Scientist: The target is bifunctional 4-hydroxy-2-oxoglutarate aldolase/2-dehydro-3-deoxy-phosphogluconate aldolase from Anoxybacillus: MDLFEFIRSITIVPVIRGATVDNIIPIGLALQQGGIPIMEITMETREALYALEKAVLELEGMVVGAGTVIDSETAQRVIEAEAQFVVSPSFSVDVIQIAKKRKIFSVAGGLTPTEIVAAFQCGADMIKVFPASTFGPKYIQQIKEPLPHIPLMG

The starting binder is a nanobody, numbered sequentially along its chain: QVKLEESGGGSVQAGGSLRLSCAASGHTDSYFAMGWFRQVPGKEREGVARIKVSSGSTWYADSVRDRFTISQDNAKNTVYLQMNSLKLEDTAIYYCTLKKKYGKYNVDNENVWGQGTQVTVSS

Computed backbone of the complex, before any changes:
Amino acid sequence: MDLFEFIRSITIVPVIRGATVDNIIPIGLALQQGGIPIMEITMETREALYALEKAVLELEGMVVGAGTVIDSETAQRVIEAEAQFVVSPSFSVDVIQIAKKRKIFSVAGGLTPTEIVAAFQCGADMIKVFPASTFGPKYIQQIKEPLPHIPLMG
Amino acid sequence: QVKLEESGGGSVQAGGSLRLSCAASGHTDSYFAMGWFRQVPGKEREGVARIKVSSGSTWYADSVRDRFTISQDNAKNTVYLQMNSLKLEDTAIYYCTLKKKYGKYNVDNENVWGQGTQVTVSS
Repeated sequence: MDLFEFIRSITIVPVIRGATVDNIIPIGLALQQGGIPIMEITMETREALYALEKAVLELEGMVVGAGTVIDSETAQRVIEAEAQFVVSPSFSVDVIQIAKKRKIFSVAGGLTPTEIVAAFQCGADMIKVFPASTFGPKYIQQIKEPLPHIPLMG
Repeated sequence: QVKLEESGGGSVQAGGSLRLSCAASGHTDSYFAMGWFRQVPGKEREGVARIKVSSGSTWYADSVRDRFTISQDNAKNTVYLQMNSLKLEDTAIYYCTLKKKYGKYNVDNENVWGQGTQVTVSS
């Protein structure tokens, strides 16, 4: 199963803020037992990078990605830690292009059609519409009508 | 399909040393880490040591740090675990593992496991 089909087949991608080397394995195991074999670890702290690496190496059957990847240095570090996907909170050409070059699945943030098209044309595999709650699911459907070929998530 | 062949286990007196080997064979072009777990009957498996193939960077459980050393020979797709100053509590079945590298659109994320090799430490 490819990662794109996998993400579309599950209901949620949990976002883990405040990951530590001590807490990430229990969190991942709990998610797996709950039937959620995926998580996004935000790169808010230096320890989160070590937690990401530990999760990738120790959790069997878990899809582990990095969130809050805002610059090229962070993107390189999380890819070297073997993150399976990277999430930028907004459109970042450098992050998308590094992920594309390194053949890592990338999710870029975008709200407007201009941002969404730009991120997709830059090489992002999926665009996370943010903030989705402000406009609801009808907004996403309205964007999809003229842009049916661009993968979106809420 | 990747196969793991472990060797070097056996019996040793406390304070002694053993060296475990694990050779990977088959389609070995998609992995990024190898390492060792151990299991005492009736207890959960625990990680012992890991080495990242590309960088050589290592990790050790606290219980074995400074006594065990993991190393690699990438030309032979082999990792070694040098176990020094062995203690009674190191008695376990030691399993070699190999962590596959995910492709961009591939979620094949299961470890490959060896058959295990017994290490017995006696007084």

Colleague: Every structure and every effect on binding here comes from computation, not from an experiment.

Scientist: Is complex formation favoured or disfavoured by T58V, in the binder's CDR2?

Colleague: Disfavoured, in the prediction. Valine replaces threonine's hydroxyl with a methyl group, but neither design can be placed reliably on the target, so no contact explains the loss. The starting design remains our reference, the best so far.

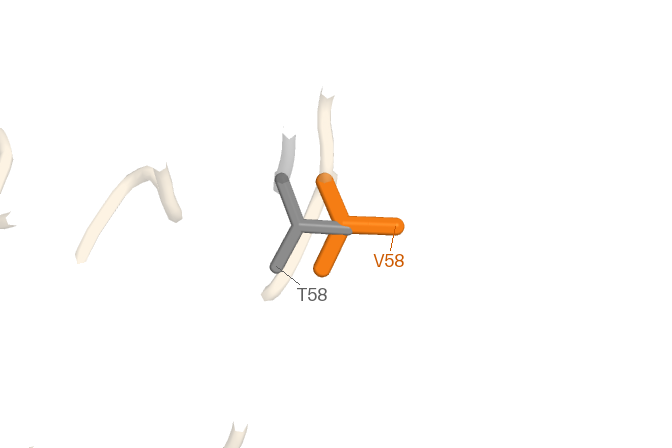
T58V, with the old side chain gray and the new one orange; target residues, blue in close-ups, are too distant to appear here. These views use one predicted model apiece and draw its polar contacts as dashes; a bond that most other predictions lack is treated as absent in the text.

Scientist: Would R50N in CDR2, together with K104R in CDR3, likely compromise the binder's hold?

Colleague: Yes, a looser hold is predicted. One edit removes a positive charge and the other spreads one over a larger group. With the binding geometry still uncertain, neither can be singled out, and both are dropped.

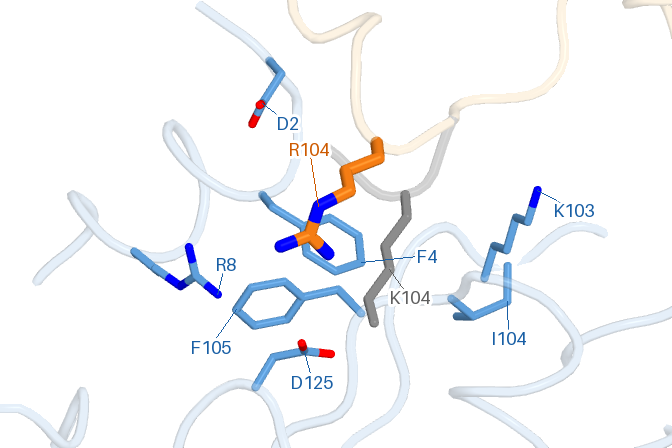
K104R, with target residues including K103, I104, F105 and D125.

Scientist: Weaker or stronger: the binder with V107I in CDR3?

Colleague: Neither; predicted binding is about the same. The side chain gains a carbon and stays hydrophobic, and the complex remains poorly defined. The reference keeps V107.

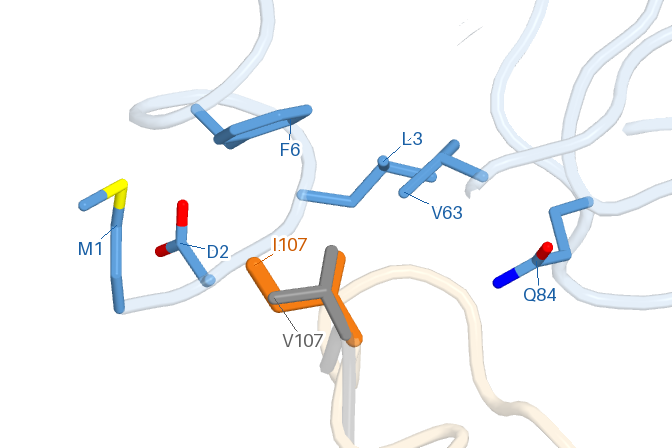
V107I, with target residues including M1, L3 and F6.

Scientist: Does Y105F, also in CDR3, favour or disfavour the complex?

Colleague: It is computed to disfavour it. The ring loses its hydroxyl, but without a dependable placement I cannot say what that group contributes. Y105 stays.

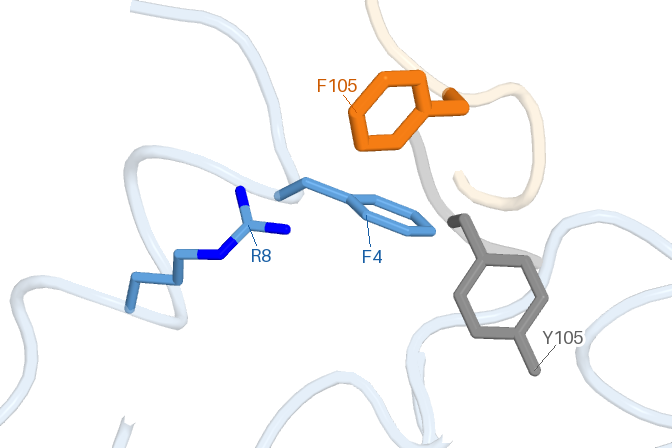
Y105F near target F4 and R8, with the earlier binder overlaid on the candidate's pose.

Scientist: Would the CDR3 pair K99R and G103T loosen the hold?

Colleague: Unlikely; the hold is predicted to tighten. Where the placement was uncertain, binder R99 now hydrogen-bonds to the backbone of target V56 and L57, in a helix, while binder T103 grazes target K103. Arginine offers more hydrogen-bond donors than lysine, and replacing glycine may stiffen the loop, so either edit could help. This candidate becomes the reference.

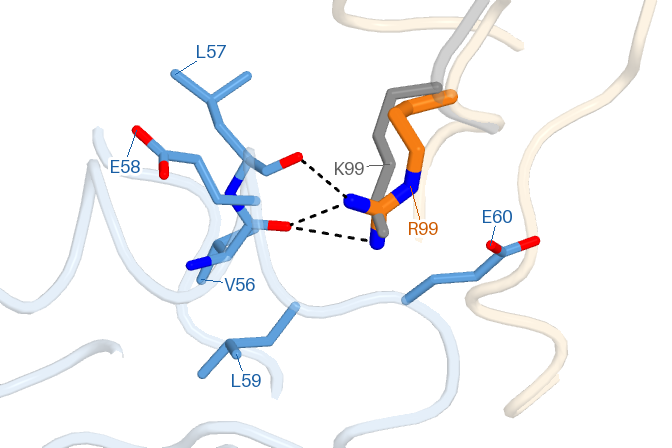
K99R, with target residues V56 through E60.

Scientist: Is the binder weaker or stronger with R50S in CDR2?

Colleague: Weaker, by prediction. In the reference, binder R50 rests against target E58 and forms a salt bridge with it. Serine is short and neutral, so it presumably cannot replace that pairing, and the candidate has no clear placement. R50 is kept.

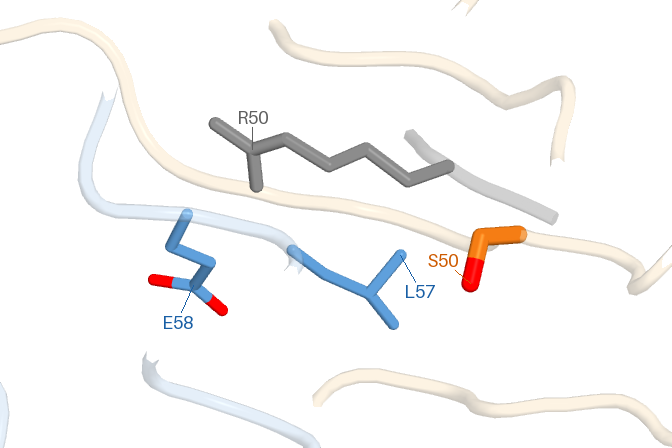
R50S, with target L57 and E58.

Scientist: Is association favoured or disfavoured by S57V in CDR2 with K101R in CDR3?

Colleague: Favoured, as modelled. Binder S57 only brushes target E53, and valine lightly touches both E53 and L57. Binder K101 scarcely reaches target E82, whereas arginine lies against it in a salt bridge, despite the positive target R102 nearby. Binder R50 also gains a salt bridge with target E60 and a hydrogen bond to the backbone of target E58. Better pairing with this acidic surface is a plausible reason, though the edits' shares are unknown. Both enter the reference.

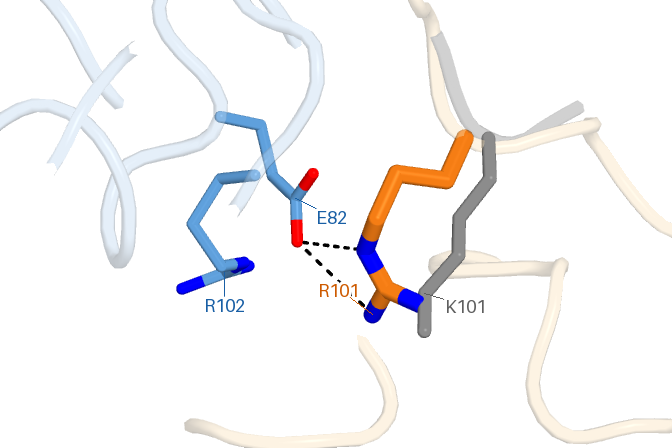
K101R, with target E82 and R102.

Scientist: Would going back to lysine with R99K compromise the hold?

Colleague: Unlikely; the predicted hold stays about the same. Binder R99's hydrogen bonds to the backbone of target V56 and L57 give way to a salt bridge between lysine and target E60, apparently an even trade. Arginine does not seem essential here, but the reference retains it.

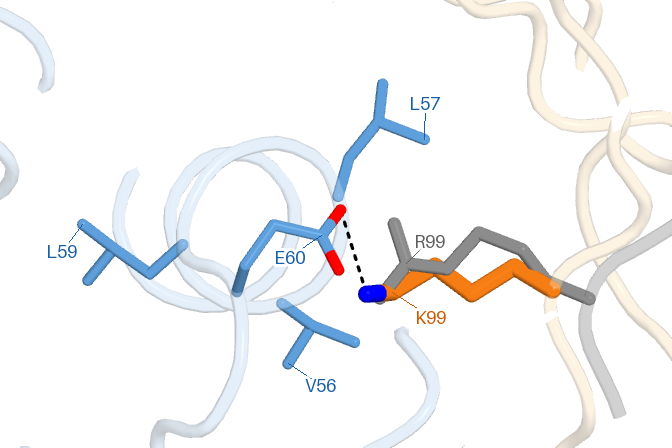
R99K, with target V56, L57, L59 and E60.

Scientist: Weaker or stronger with Y105R in CDR3?

Colleague: Much weaker, the prediction says. Binder Y105 leans on target K103, and with arginine the binder no longer settles into a reliable position. A positive charge beside that lysine may be repelled, where an aromatic ring can lie along its carbon chain. That would not explain the earlier loss with phenylalanine, so tyrosine's hydroxyl may matter too. The edit is dropped.

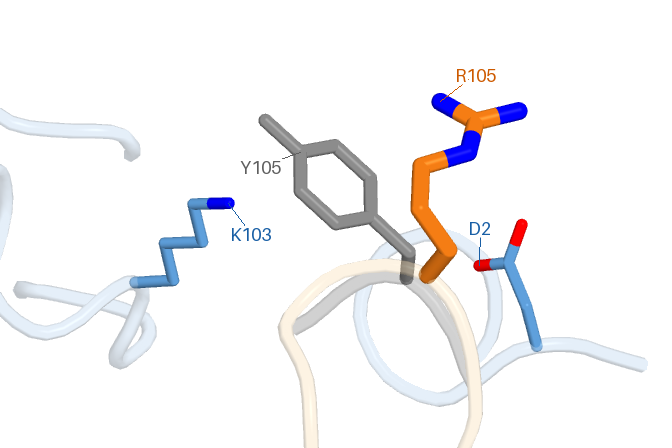
Y105R, with target D2 and K103.

Scientist: Do K104R and Y105I together favour or disfavour complex formation?

Colleague: They are predicted to disfavour it strongly. In the reference, binder K104 makes backbone-to-backbone hydrogen bonds with target L3 and K103, nestles against target K103, I104, F105 and D125, and forms a salt bridge with that aspartate. Binder Y105 adds its contact with target K103. The candidate cannot be placed with confidence. A bulkier charged tip and a branched neighbour might disturb this close fit, but their effects cannot be separated. The reference stands.

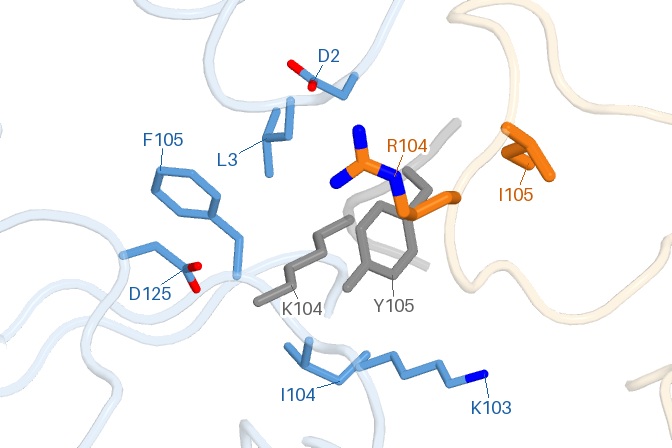
K104R and Y105I overlaid on the earlier design's pose, with target residues including L3, K103, F105 and D125.

Scientist: Is V53L in CDR2 likely to compromise the binder's grip?

Colleague: No, the grip is expected to tighten. Neither valine nor the larger leucine touches the target consistently, so the contacts leave the gain unexplained. L53 joins the reference.

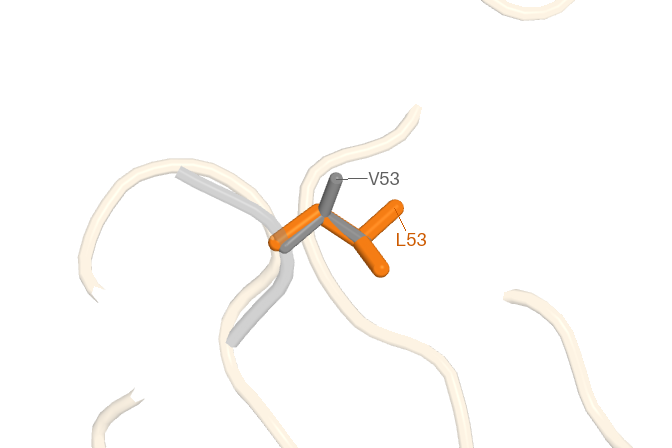
V53L, with no target residue near enough to be drawn.

Scientist: Weaker or stronger: the candidate with R99I and K104R in CDR3?

Colleague: Far weaker, as computed. Isoleucine has no side-chain donors to replace binder R99's hydrogen bonds to target V56 and L57, and it finds no lasting contact. Binder R104 keeps the salt bridge with target D125, but rests on target F4 and loses lysine's backbone hydrogen bonds and snug packing. Other contacts go too: binder S55 with target E53, binder T103 with target K103, and binder V107 with the backbone of target M1. Charge alone may therefore be insufficient at position 104, although R99I could share the blame. Neither edit is kept.

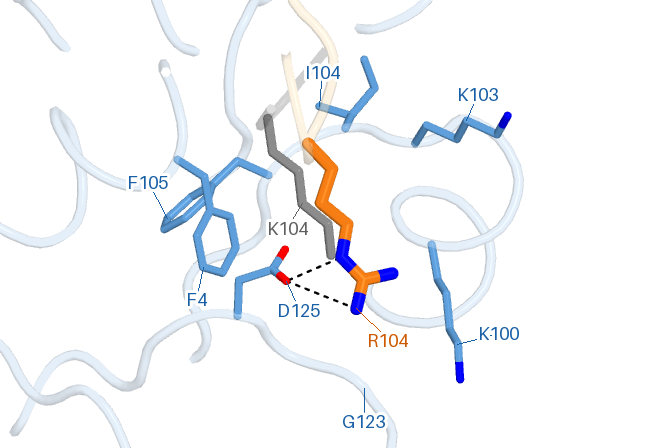
K104R, with target residues including F4, K103, F105 and D125.

Scientist: Is the complex favoured or disfavoured by D108Q in CDR3?

Colleague: Favoured, according to the prediction. Neither residue makes steady contact with the target, but the neighbouring binder N109 gains a hydrogen bond to target E60, while binder R99 releases the backbone of target V56 and L57. Removing a negative charge may ease the loop's approach to an acidic patch, an indirect effect. This candidate is the new reference.

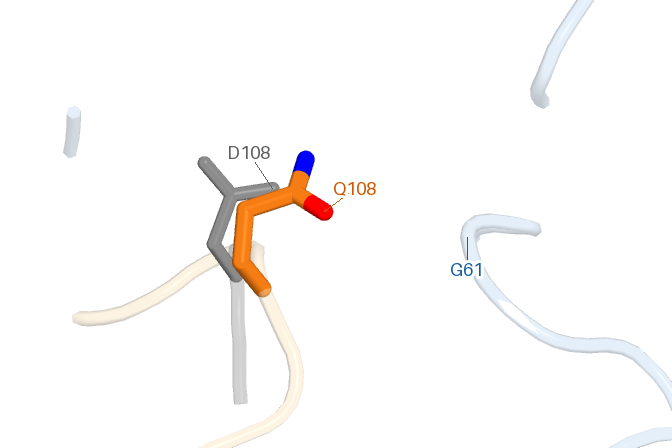
D108Q, with target G61.

Scientist: Would K52H in CDR2 likely compromise the hold?

Colleague: Yes, the modelled hold weakens. Binder K52 lies against target E53, forms a salt bridge with it and hydrogen-bonds to the backbone of target E80. Histidine keeps only the packing, probably because it is shorter and mostly uncharged. Binder R50 also loses its packing against target E60. New hydrogen bonds from binder W59 to target E58, and from the backbone of binder Y102 to target E82, apparently do not compensate. K52 stays.

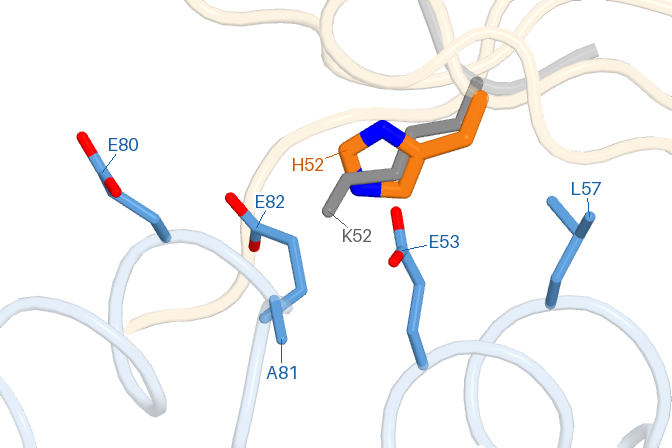
K52H, with target residues including E53, E80 and E82.

Scientist: Does R50Q in CDR2 make the binder weaker or stronger?

Colleague: Much weaker, in the prediction. Binder R50 hydrogen-bonds to the backbone of target L57 and E58, sits against target L57 and E60, and pairs with the charge of E60. Glutamine keeps only the packing against L57. Binder K52, S55 and V57 each lose a contact with target E53 as well, although binder R99 regains its bonds to the target backbone and binder W113 meets target E60. Together with the serine result, this suggests that arginine's reach and charge help anchor CDR2. The reference is unchanged.

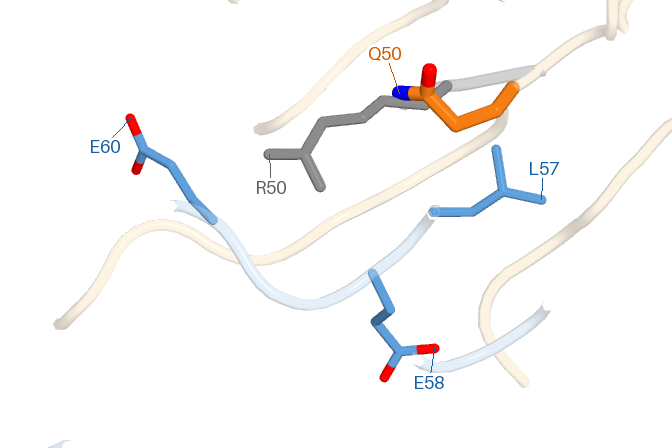
R50Q, with target L57, E58 and E60.

Scientist: Which design is best overall?

Colleague: The one carrying V53L, S57V, K99R, K101R, G103T and D108Q. It is predicted to bind far better than the start, with a confidently modelled interface: QVKLEESGGGSVQAGGSLRLSCAASGHTDSYFAMGWFRQVPGKEREGVARIKLSSGVTWYADSVRDRFTISQDNAKNTVYLQMNSLKLEDTAIYYCTLRKRYTKYNVQNENVWGQGTQVTVSS

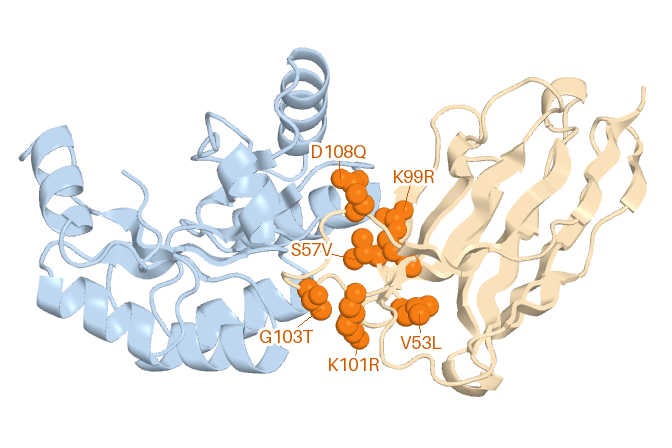
The whole final complex, with the target pale blue, the binder pale orange and the side chains that differ from the start as orange spheres.

Scientist: What does this target want from a binder?

Colleague: The predictions favour long, positive side chains facing its glutamates: binder R50 at target E60, binder K52 at target E53, and binder R101 at target E82, though R101 arrives with another edit. Binder position 99 also pairs with target E60, and arginine and lysine fare alike there. Hydrophobic packing accompanies these charges, with binder F32 on target V56 and binder W59 on target L57.

Further along CDR3, they favour lysine at binder 104, which pairs with target D125 while its backbone bonds to the target's, and tyrosine at binder 105 against target K103. Binder V107 supplies a small hydrophobic group for target L3 and F6. Positions without steady contact count too, with leucine preferred at binder 53 and glutamine over aspartate at 108.

The predictions argue against shortening or neutralising binder R50 or K52, and against replacing Y105. K104R also deserves caution: every candidate containing it is predicted to bind worse, although it never appears alone.